Antibody Fv variants against a Streptomyces chagasin domain protein

The target is the proteinase inhibitor I42 chagasin domain-containing protein from Streptomyces.

Target sequence: MLTNADDGRAVALALGDDLEVRLTGSRSQGLNYTWRVPQSSDPSNLQRATGGTTPTGSATAVFRAQHPGTATITSARACRPDPSRVCPMVVAPWKVTVEVK

Starting Fv, numbered sequentially along each chain: VH: EVQLLESGGGLVQPGGSLRLSCAASGFTFSDFHMSWVRQAPGKGLEWVSSISPKGTTTYYADSVKGRFTISRDNSKNTLYLQMNSLRAEDTAVYYCARLYYISDSNPDLQNVWGQGTTVTVSS VL: QAVLTQPASLSASPGASASLTCTLRSGLSVGEYDIYWYQQKPGSPPQYLLRYYSDSDKQQGSGVPSRFSGSKDASANAGILLISGLQSEDEADYYCMILEPGGRVFGGGTKLTVL

This is the structural model for those sequences.
């Protein structure tokens, strides 16, 4: 299972393995940090089997390793301000590299 | 009153250079991401570049990476776009814009566009 | 494949409603995005209309009439700009925009004709 802290990692999977990604949303001082559903760069190699978001801004996905090769899983965190608040950044990327053997 | 005023457009040959300026007033310029957006004659809007409030992070459309440089001088409330290696497809009206949306009901903090400055790249 | 697709034109009668769509490409989900809308009249810069994320997280631009509203159609993977009670002054080009890592993305725009 991969989380927010795994940004930039390279991981390996065997054929038929499942990989879960859980990105936890947060709220701080009127700023809401929400995640997009993780996506595969190559669905034929690494297929997203499930995925969704929560009202608190968390996102999850499960990927299935279907063919040997290298793909990336990507997401992004958006800053969503409450009224009268300003986000210091707009969108931050999250990315891991997956090698299916 | 929040205002953005572009200048520095003109006629230039392919391969030439041009520097655009955008004078900002009526808001705390250093608090906001700023952007350049262009519109070719008869075409839609195309985002070009953005810069963070302190100028430490810059973003570019793939079509301009390596040729254009966005910068800002917060002491002068001024945004810049240095355009090098200009091509015919860079011909457009260039808008300075505050595209970052703030969940503030203050009208002066709403999204703002300048009037634009025209760049023509022609041999 | 374009990230955001808008129909090139749309016509509607005065007093009717127009529903302008902004469709995200396959692989993106509209529920995850703030959808920004802009109006542009000939010879003028674009002007901000509104932002829509959800019914509880949206904002109307200052001075934008309440007859302009945003929504989403999840089954079409699209953001929607609804203009009700159409007036001749609503004849304009309309652009949607989303935020992505590394930049901003505009749709191609829709020319709305009121006749």
């Amino acid at each position: 299972m991969l989380t927010n802290a795994d940004d930039g990692r390279a991981v390996a999977l065997a054929l038929g393995d499942d990989l879960e990604v859980r990105l936890t949303g947060s709220r701080s001082q009127g700023l809401n940090y929400t995640w997009r559903v993780p996506q595969s760069s190559d669905p034929s190699n690494l297929q997203r089997a499930t995925g969704g978001t929560t009202p608190t801004g968390s996102a999850t996905a499960v990927f299935r390793a279907q063919h040997p090769g290298t793909a990336t899983i990507t997401s992004a965190r958006a800053c969503r301000p409450d009224p009268s608040r300003v986000c210091p950044m707009v969108v931050a990327p999250w990315k891991v590299t997956v090698e299916v053997k | 009153e929040v205002q953005l005023l572009e200048s520095g457009g003109g006629l230039v040959q392919p391969g030439g250079s041009l520097r655009l300026s955008c004078a900002a007033s009526g808001f705390t310029f250093s608090d906001f991401h700023m952007s350049w957006v262009r519109q070719a004659p008869g075409k839609g809007l195309e985002w070009v570049s953005s810069i963070s409030p302190k100028g430490t992070t810059t973003y570019y459309a793939d079509s301009v990476k390596g040729r254009f440089t966005i910068s800002r001088d917060n002491s002068k409330n001024t945004l810049y776009l240095q355009m090098n290696s200009l091509r015919a497809e860079d011909t457009a009206v260039y808008y300075c814009a505050r595209l970052y949306y703030i969940s503030d009901s203050n009208p002066d903090l709403q999204n703002v566009w300048g009037q634009g400055t025209t760049v023509t790249v022609s041999s | 494949q374009a990230v955001l697709t808008q129909p090139a034109s749309l016509s509607a009668s005065p007093g009717a409603s127009a529903s302008l769509t902004c469709t995200l490409r396959s692989g993106l989900s509209v529920g995850e995005y703030d959808i920004y809308w802009y109006q542009q009249k000939p010879g003028s810069p674009p002007q901000y209309l509104l932002r829509y994320y959800s019914d509880s997280d949206k904002q109307q631009g200052s001075g934008v009439p309440s007859r302009f509203s945003g929504s989403k159609d999840a089954s079409a993977n699209a953001g929607i700009l609804l203009i009700s009670g159409l007036q001749s002054e609503d004849e304009a080009d309309y652009y949607c925009m989303i935020l992505e890592p590394g930049g901003r993305v505009f749709g191609g725009g829709t020319k709305l004709t009121v006749l």

All structures and outcomes here are model predictions, and none has been checked by experiment.

Step 1. Variant heavy-chain I102V + light-chain P101W has far lower predicted affinity than the starting design, which remains the baseline. Before the swaps, heavy-chain I102 in CDR-H3 rests on target V86, and light-chain P101 in CDR-L3 fits against target A76, V91 and P93. The variant cannot be placed reliably on the target. Tryptophan may be too bulky for the proline's site, but the shorter valine could also contribute.

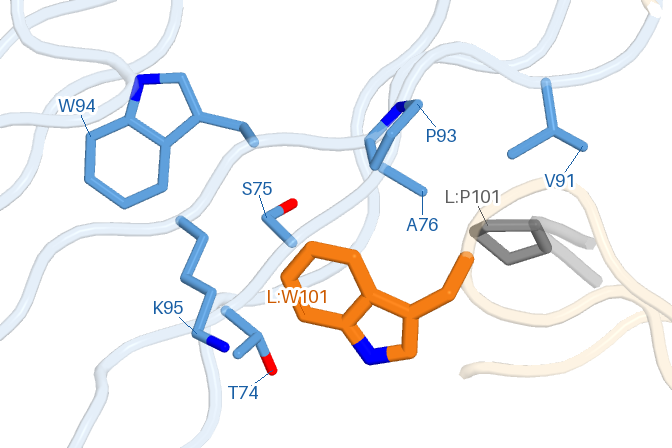
Light-chain P101W near target A76, V91 and P93, with the old side chain gray, the new one orange and target residues blue. In every panel, a dashed line is a polar contact in that particular model; the discussion ignores those that don't recur across predictions.

Step 2. With heavy-chain Y100I + light-chain P101Y, predicted binding suffers badly. Heavy-chain Y100 in CDR-H3 lies against target V86 and C87 in the baseline, and no dependable complex emerges after the swaps. A second large aromatic in place of light-chain P101 again suggests crowding, although neither is tested alone.

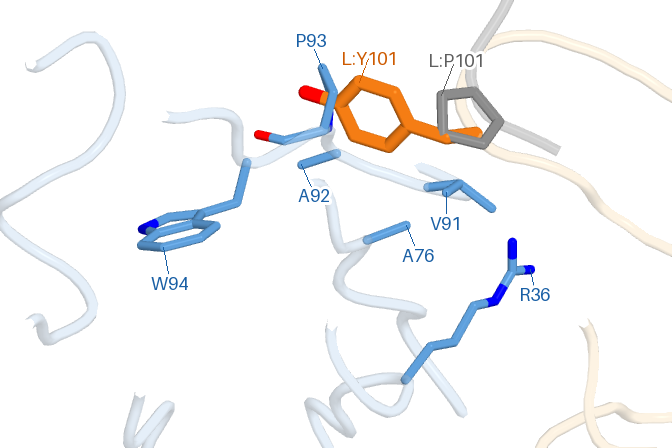
Light-chain P101Y, overlaid on the baseline pose, near target A76, V91 and P93.

Step 3. Modelled engagement of the target by the heavy-chain Y100A variant stays about the same, and the baseline is kept. Alanine gives up the ring's contacts with target V86 and C87 and makes no lasting ones of its own. The ring therefore seems dispensable, which casts more suspicion on the light-chain swap in step 2.

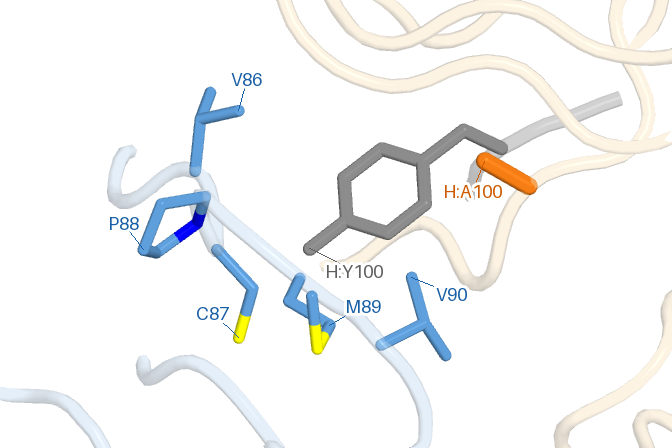
Heavy-chain Y100A beside target V86, C87 and P88.

Step 4. The heavy-chain D104N swap is roughly neutral for predicted affinity and is not carried forward. This CDR-H3 aspartate only grazes target S84, and the asparagine only grazes target P83. Elsewhere, heavy-chain Y59 gains contact with target V90. The negative charge appears to matter little at this edge of the interface.

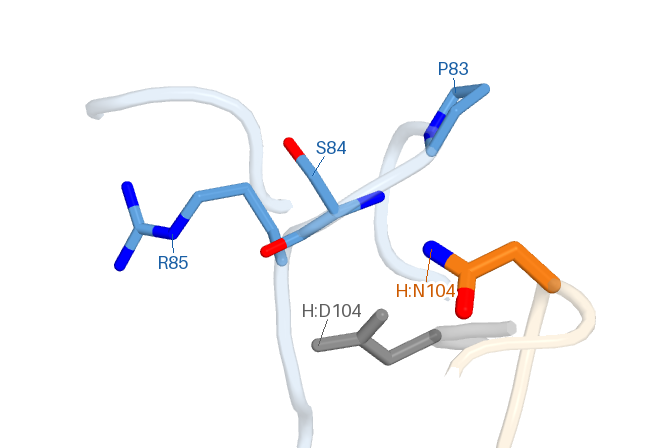
Heavy-chain D104N near target P83 and S84, with the old binder overlaid on the new pose.

Step 5. Following light-chain Y33D, predicted binding is greatly reduced. The CDR-L1 tyrosine lies against target R36, whereas the aspartate variant has no trustworthy placement. An acid might seem a natural partner for arginine, but the short side chain probably cannot replace the broad surface of an aromatic ring.

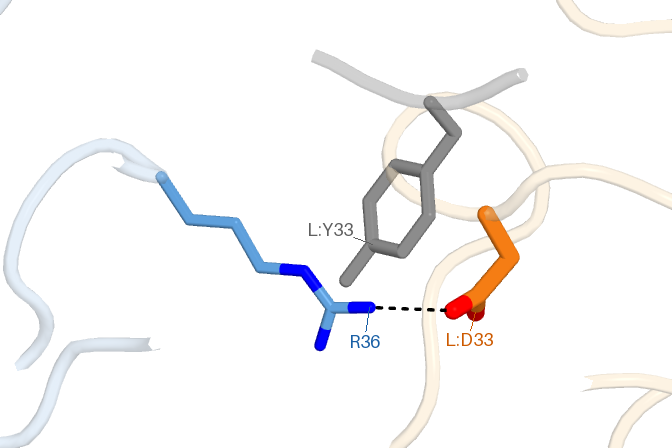
Light-chain Y33D beside target R36.

Step 6. Binding after heavy-chain S103V + light-chain R51W is predicted to fall sharply. Heavy-chain S103 in CDR-H3 touches target P81 and hydrogen bonds to its backbone, which a valine side chain cannot do. Light-chain R51, in the framework, sits near the like charge of target R80. Tryptophan would remove that repulsion but add bulk. The variant's position is uncertain, and the two effects cannot be separated.

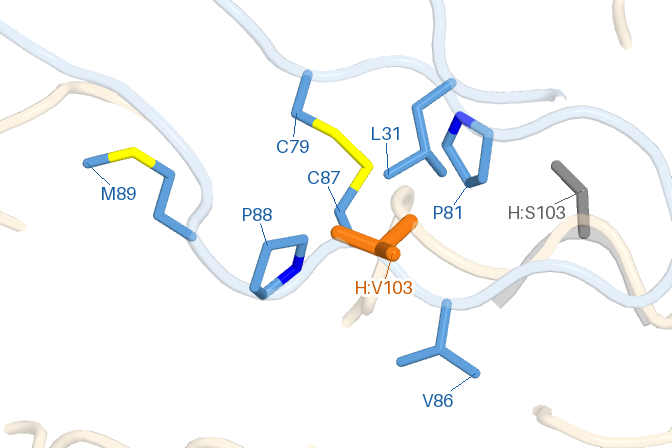
Heavy-chain S103V, overlaid on the baseline pose, near target P81 and V86.

Step 7. Variant heavy-chain D104T + light-chain E32Q has higher predicted affinity and becomes the baseline. Heavy-chain T104 settles against target P83, where the aspartate only brushed S84. Light-chain Q32 in CDR-L1 keeps the glutamate's contacts with target R36 and V37 and adds a hydrogen bond to the V37 backbone. An amide can donate to a backbone carbonyl, as a carboxylate cannot. Either swap, or both, could account for the gain.

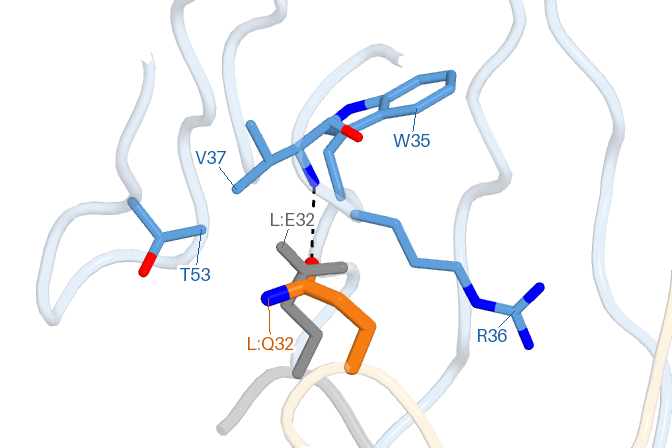
Light-chain E32Q beside target R36 and V37.

Step 8. With light-chain E100Q, computed binding suffers severely. The CDR-L3 glutamate forms a salt bridge with target R36, and the glutamine variant yields no reliable complex. Glutamine preserves the size while removing the charge, so the charge is probably what counts here.

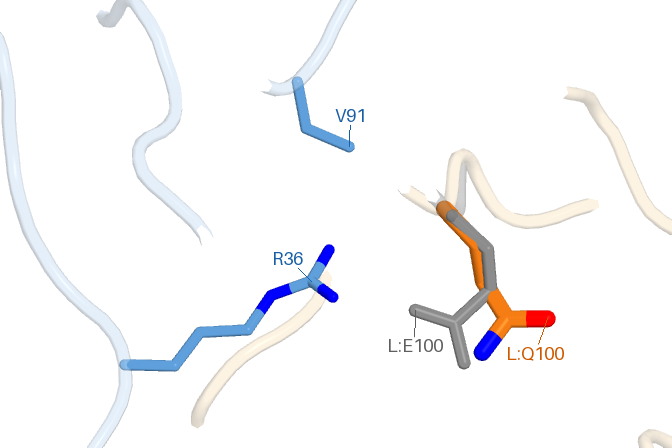
Light-chain E100Q, overlaid on the baseline pose, near target R36 and V91.

Step 9. Predicted engagement by the light-chain E100R variant drops steeply. The acid that paired with target R36 becomes a positive side chain, and the model finds no convincing arrangement. Repulsion may add to the damage, though step 8 suggests that losing the salt bridge is enough.

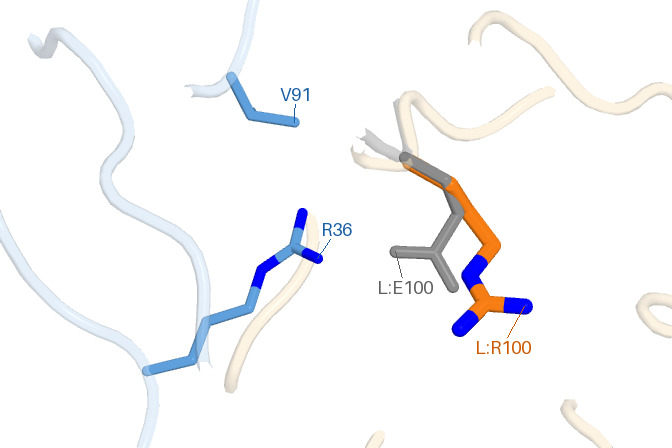
Light-chain E100R, overlaid on the baseline pose, near target R36 and V91.

Step 10. The light-chain Y53D swap greatly reduces predicted affinity. The CDR-L2 tyrosine leans on target R80, while the aspartate forms salt bridges with both target R36 and R80. The heavy-chain contacts shift too. Heavy-chain Y101 gains target V86 and P88, and heavy-chain I102 makes a backbone hydrogen bond with target C87, but heavy-chain H33, L99 and Y100 lose target P88, M89 and V86, respectively. The new ion pairs apparently do not repay the lost ring and altered packing.

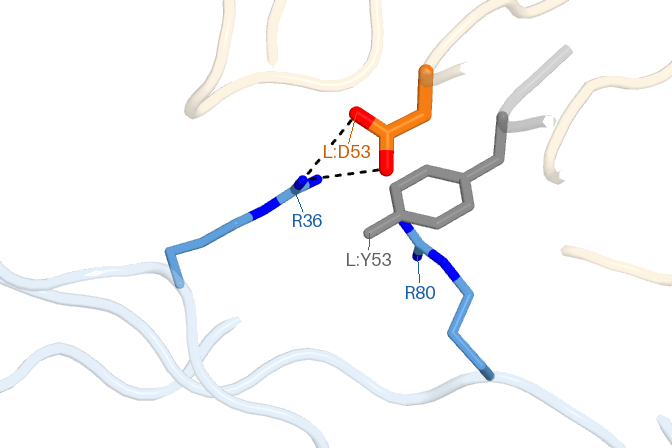
Light-chain Y53D with target R36 and R80.

Step 11. Following heavy-chain H33Y, predicted binding is essentially unaltered, so histidine stays. In the current baseline this CDR-H1 residue touches target P88, and tyrosine reaches V90 as well. There seems to be room for a larger ring, with no evident benefit from the added contact.

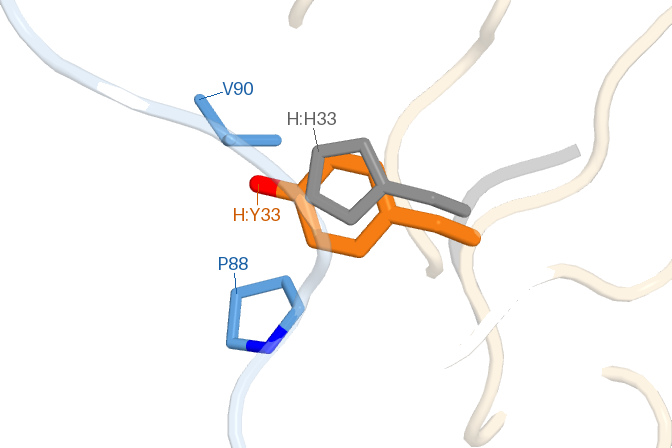
Heavy-chain H33Y beside target P88 and V90.

Step 12. Binding after light-chain Q32R is expected to be much weaker. Glutamine sits against target R36 and V37 and bonds to the V37 backbone, while the arginine variant has no well-defined pose. Arginine can also donate hydrogen bonds, but its length and positive charge probably fit poorly beside target R36.

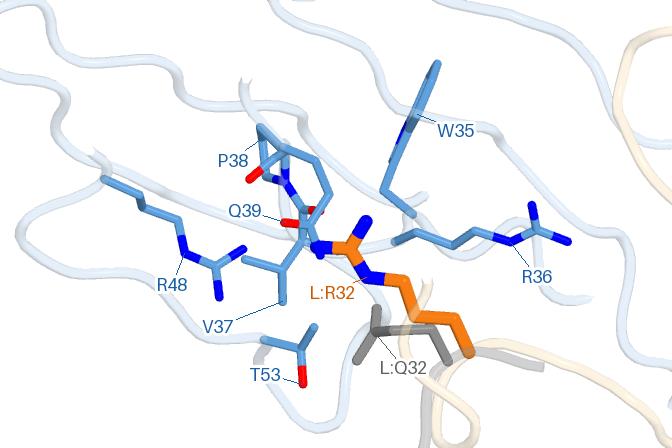
Light-chain Q32R, overlaid on the baseline pose, near target R36, V37 and Q39.

Step 13. Variant light-chain Y53K + E100Y has far lower predicted affinity than the baseline. Lysine puts a positive charge where the ring met target R80, and tyrosine removes the acid paired with target R36. Both are plausible liabilities, but their shares are unknown, and there is no reliable complex to inspect.

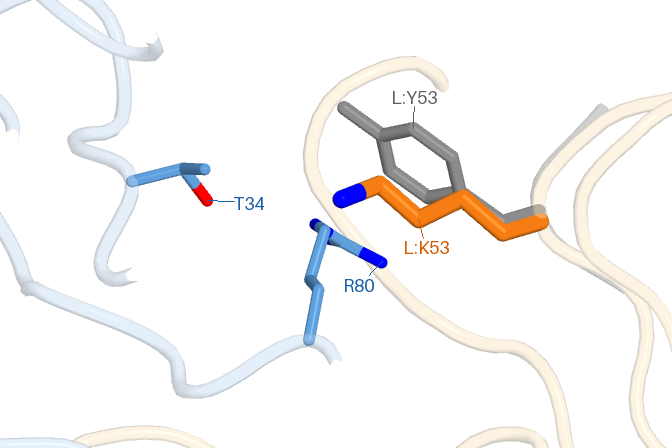
Light-chain Y53K, overlaid on the baseline pose, near target T34 and R80.

Step 14. With heavy-chain S103T + light-chain E100Q, modelled binding suffers heavily. The baseline serine hydrogen bonds to the backbone of target P81 and D82. Threonine retains a hydroxyl, but the variant is too uncertainly placed to show whether those bonds survive. Light-chain E100Q alone already causes a large drop, so this step says little about threonine.

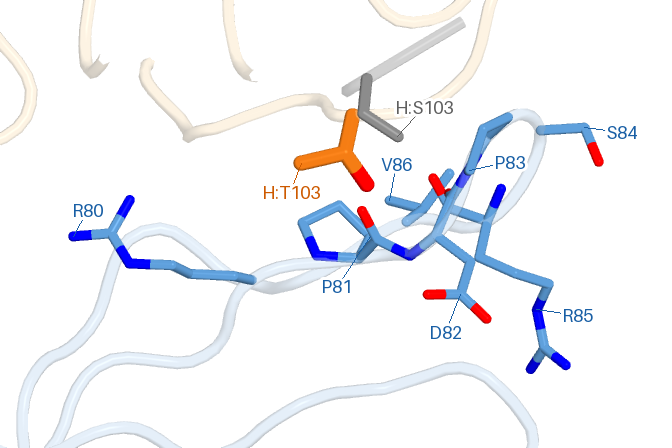
Heavy-chain S103T, overlaid on the baseline pose, near target P81, D82 and P83.

Step 15. Computed engagement by the light-chain E100Y variant weakens drastically. This isolates one swap from step 13, and again no dependable pose results. An amide, a base and an aromatic ring have each failed to replace the glutamate, consistent with a need for negative charge opposite target R36.

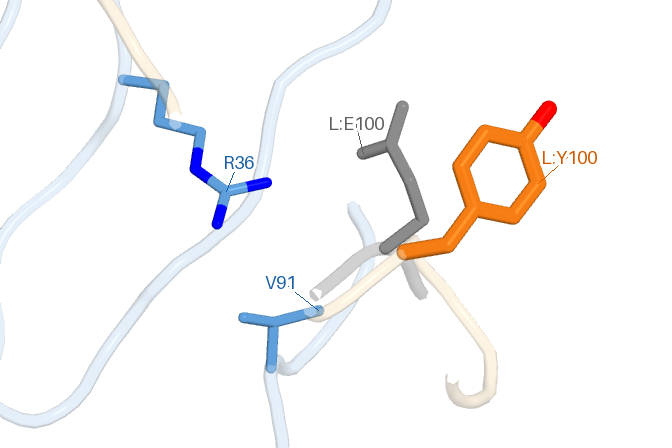
Light-chain E100Y near target R36 and V91.

Step 16. The light-chain S54T swap enhances predicted affinity and joins the baseline. Neither residue at this CDR-L2 position makes a persistent target contact. Elsewhere, heavy-chain S105 and L109 gain contact with target P83 and V86, respectively, while heavy-chain S103 loses its bond to the target D82 backbone. The effect may be indirect, and the contacts do not clearly explain it.

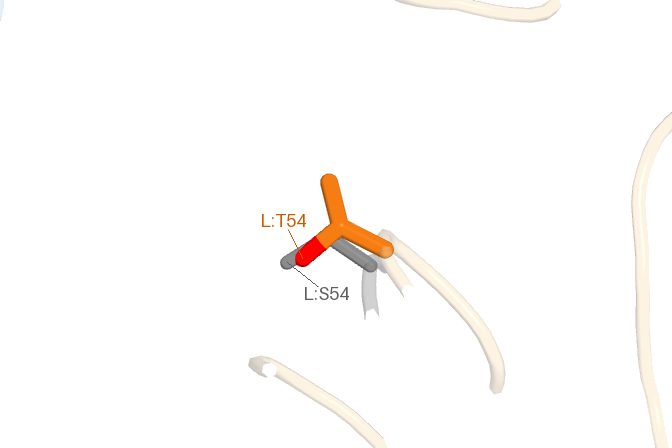
Light-chain S54T, with no target residue near enough to be drawn.

Step 17. Following heavy-chain L99D, predicted binding is enhanced, and the swap is kept. Both leucine and aspartate at this CDR-H3 position touch target M89. Heavy-chain Y101 gains packing with target V86 and P88 but loses its backbone hydrogen bond to C87. Heavy-chain I102 reaches target P81, and heavy-chain Y100 and L109 leave target V86. Aspartate is no obvious partner for methionine, so the benefit may come from the loop settling differently.

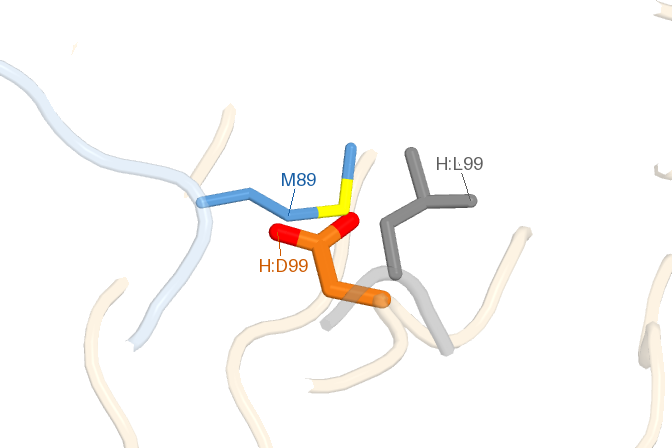
Heavy-chain L99D beside target M89.

The best design carries heavy-chain L99D + D104T and light-chain E32Q + S54T. Its predicted binding is far better than that of the start, and its interface is modelled with confidence.

Final Fv: VH: EVQLLESGGGLVQPGGSLRLSCAASGFTFSDFHMSWVRQAPGKGLEWVSSISPKGTTTYYADSVKGRFTISRDNSKNTLYLQMNSLRAEDTAVYYCARDYYISTSNPDLQNVWGQGTTVTVSS VL: QAVLTQPASLSASPGASASLTCTLRSGLSVGQYDIYWYQQKPGSPPQYLLRYYTDSDKQQGSGVPSRFSGSKDASANAGILLISGLQSEDEADYYCMILEPGGRVFGGGTKLTVL

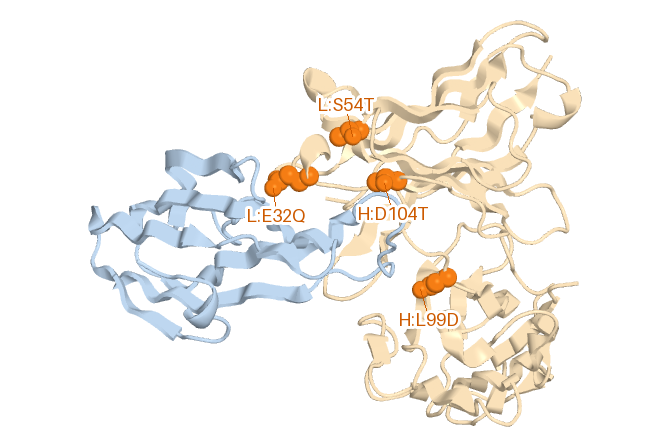
The whole final complex, with the target pale blue, the binder pale orange and side chains that differ from the start as orange spheres.

The predictions favor a binder that meets each of two target arginines with both acid and an aromatic ring. Target R36 pairs with light-chain E100 and Y33, and target R80 with light-chain D34, D57 and Y53, although those two aspartates are never varied. At light-chain position 32, a neutral amide that bonds to the target V37 backbone appears suitable, with the caveat that it arrives together with heavy-chain T104.

The target stretch from P81 to P93 calls mainly for close packing and backbone hydrogen bonds. In the final model, heavy-chain Y101 and I102 cover target V86 to M89, while light-chain L99 and the compact P101 meet target V91. The predictions also favor heavy-chain D99 and light-chain T54, possibly through loop shape, and tolerate the single swaps tried at heavy-chain positions 33, 100 and 104.

They disfavor removing the charge of light-chain E100, trading light-chain Y33 or Y53 for aspartate, and placing arginine beside target R36. Large aromatics at light-chain position 101 are also suspect, though only on evidence from paired swaps.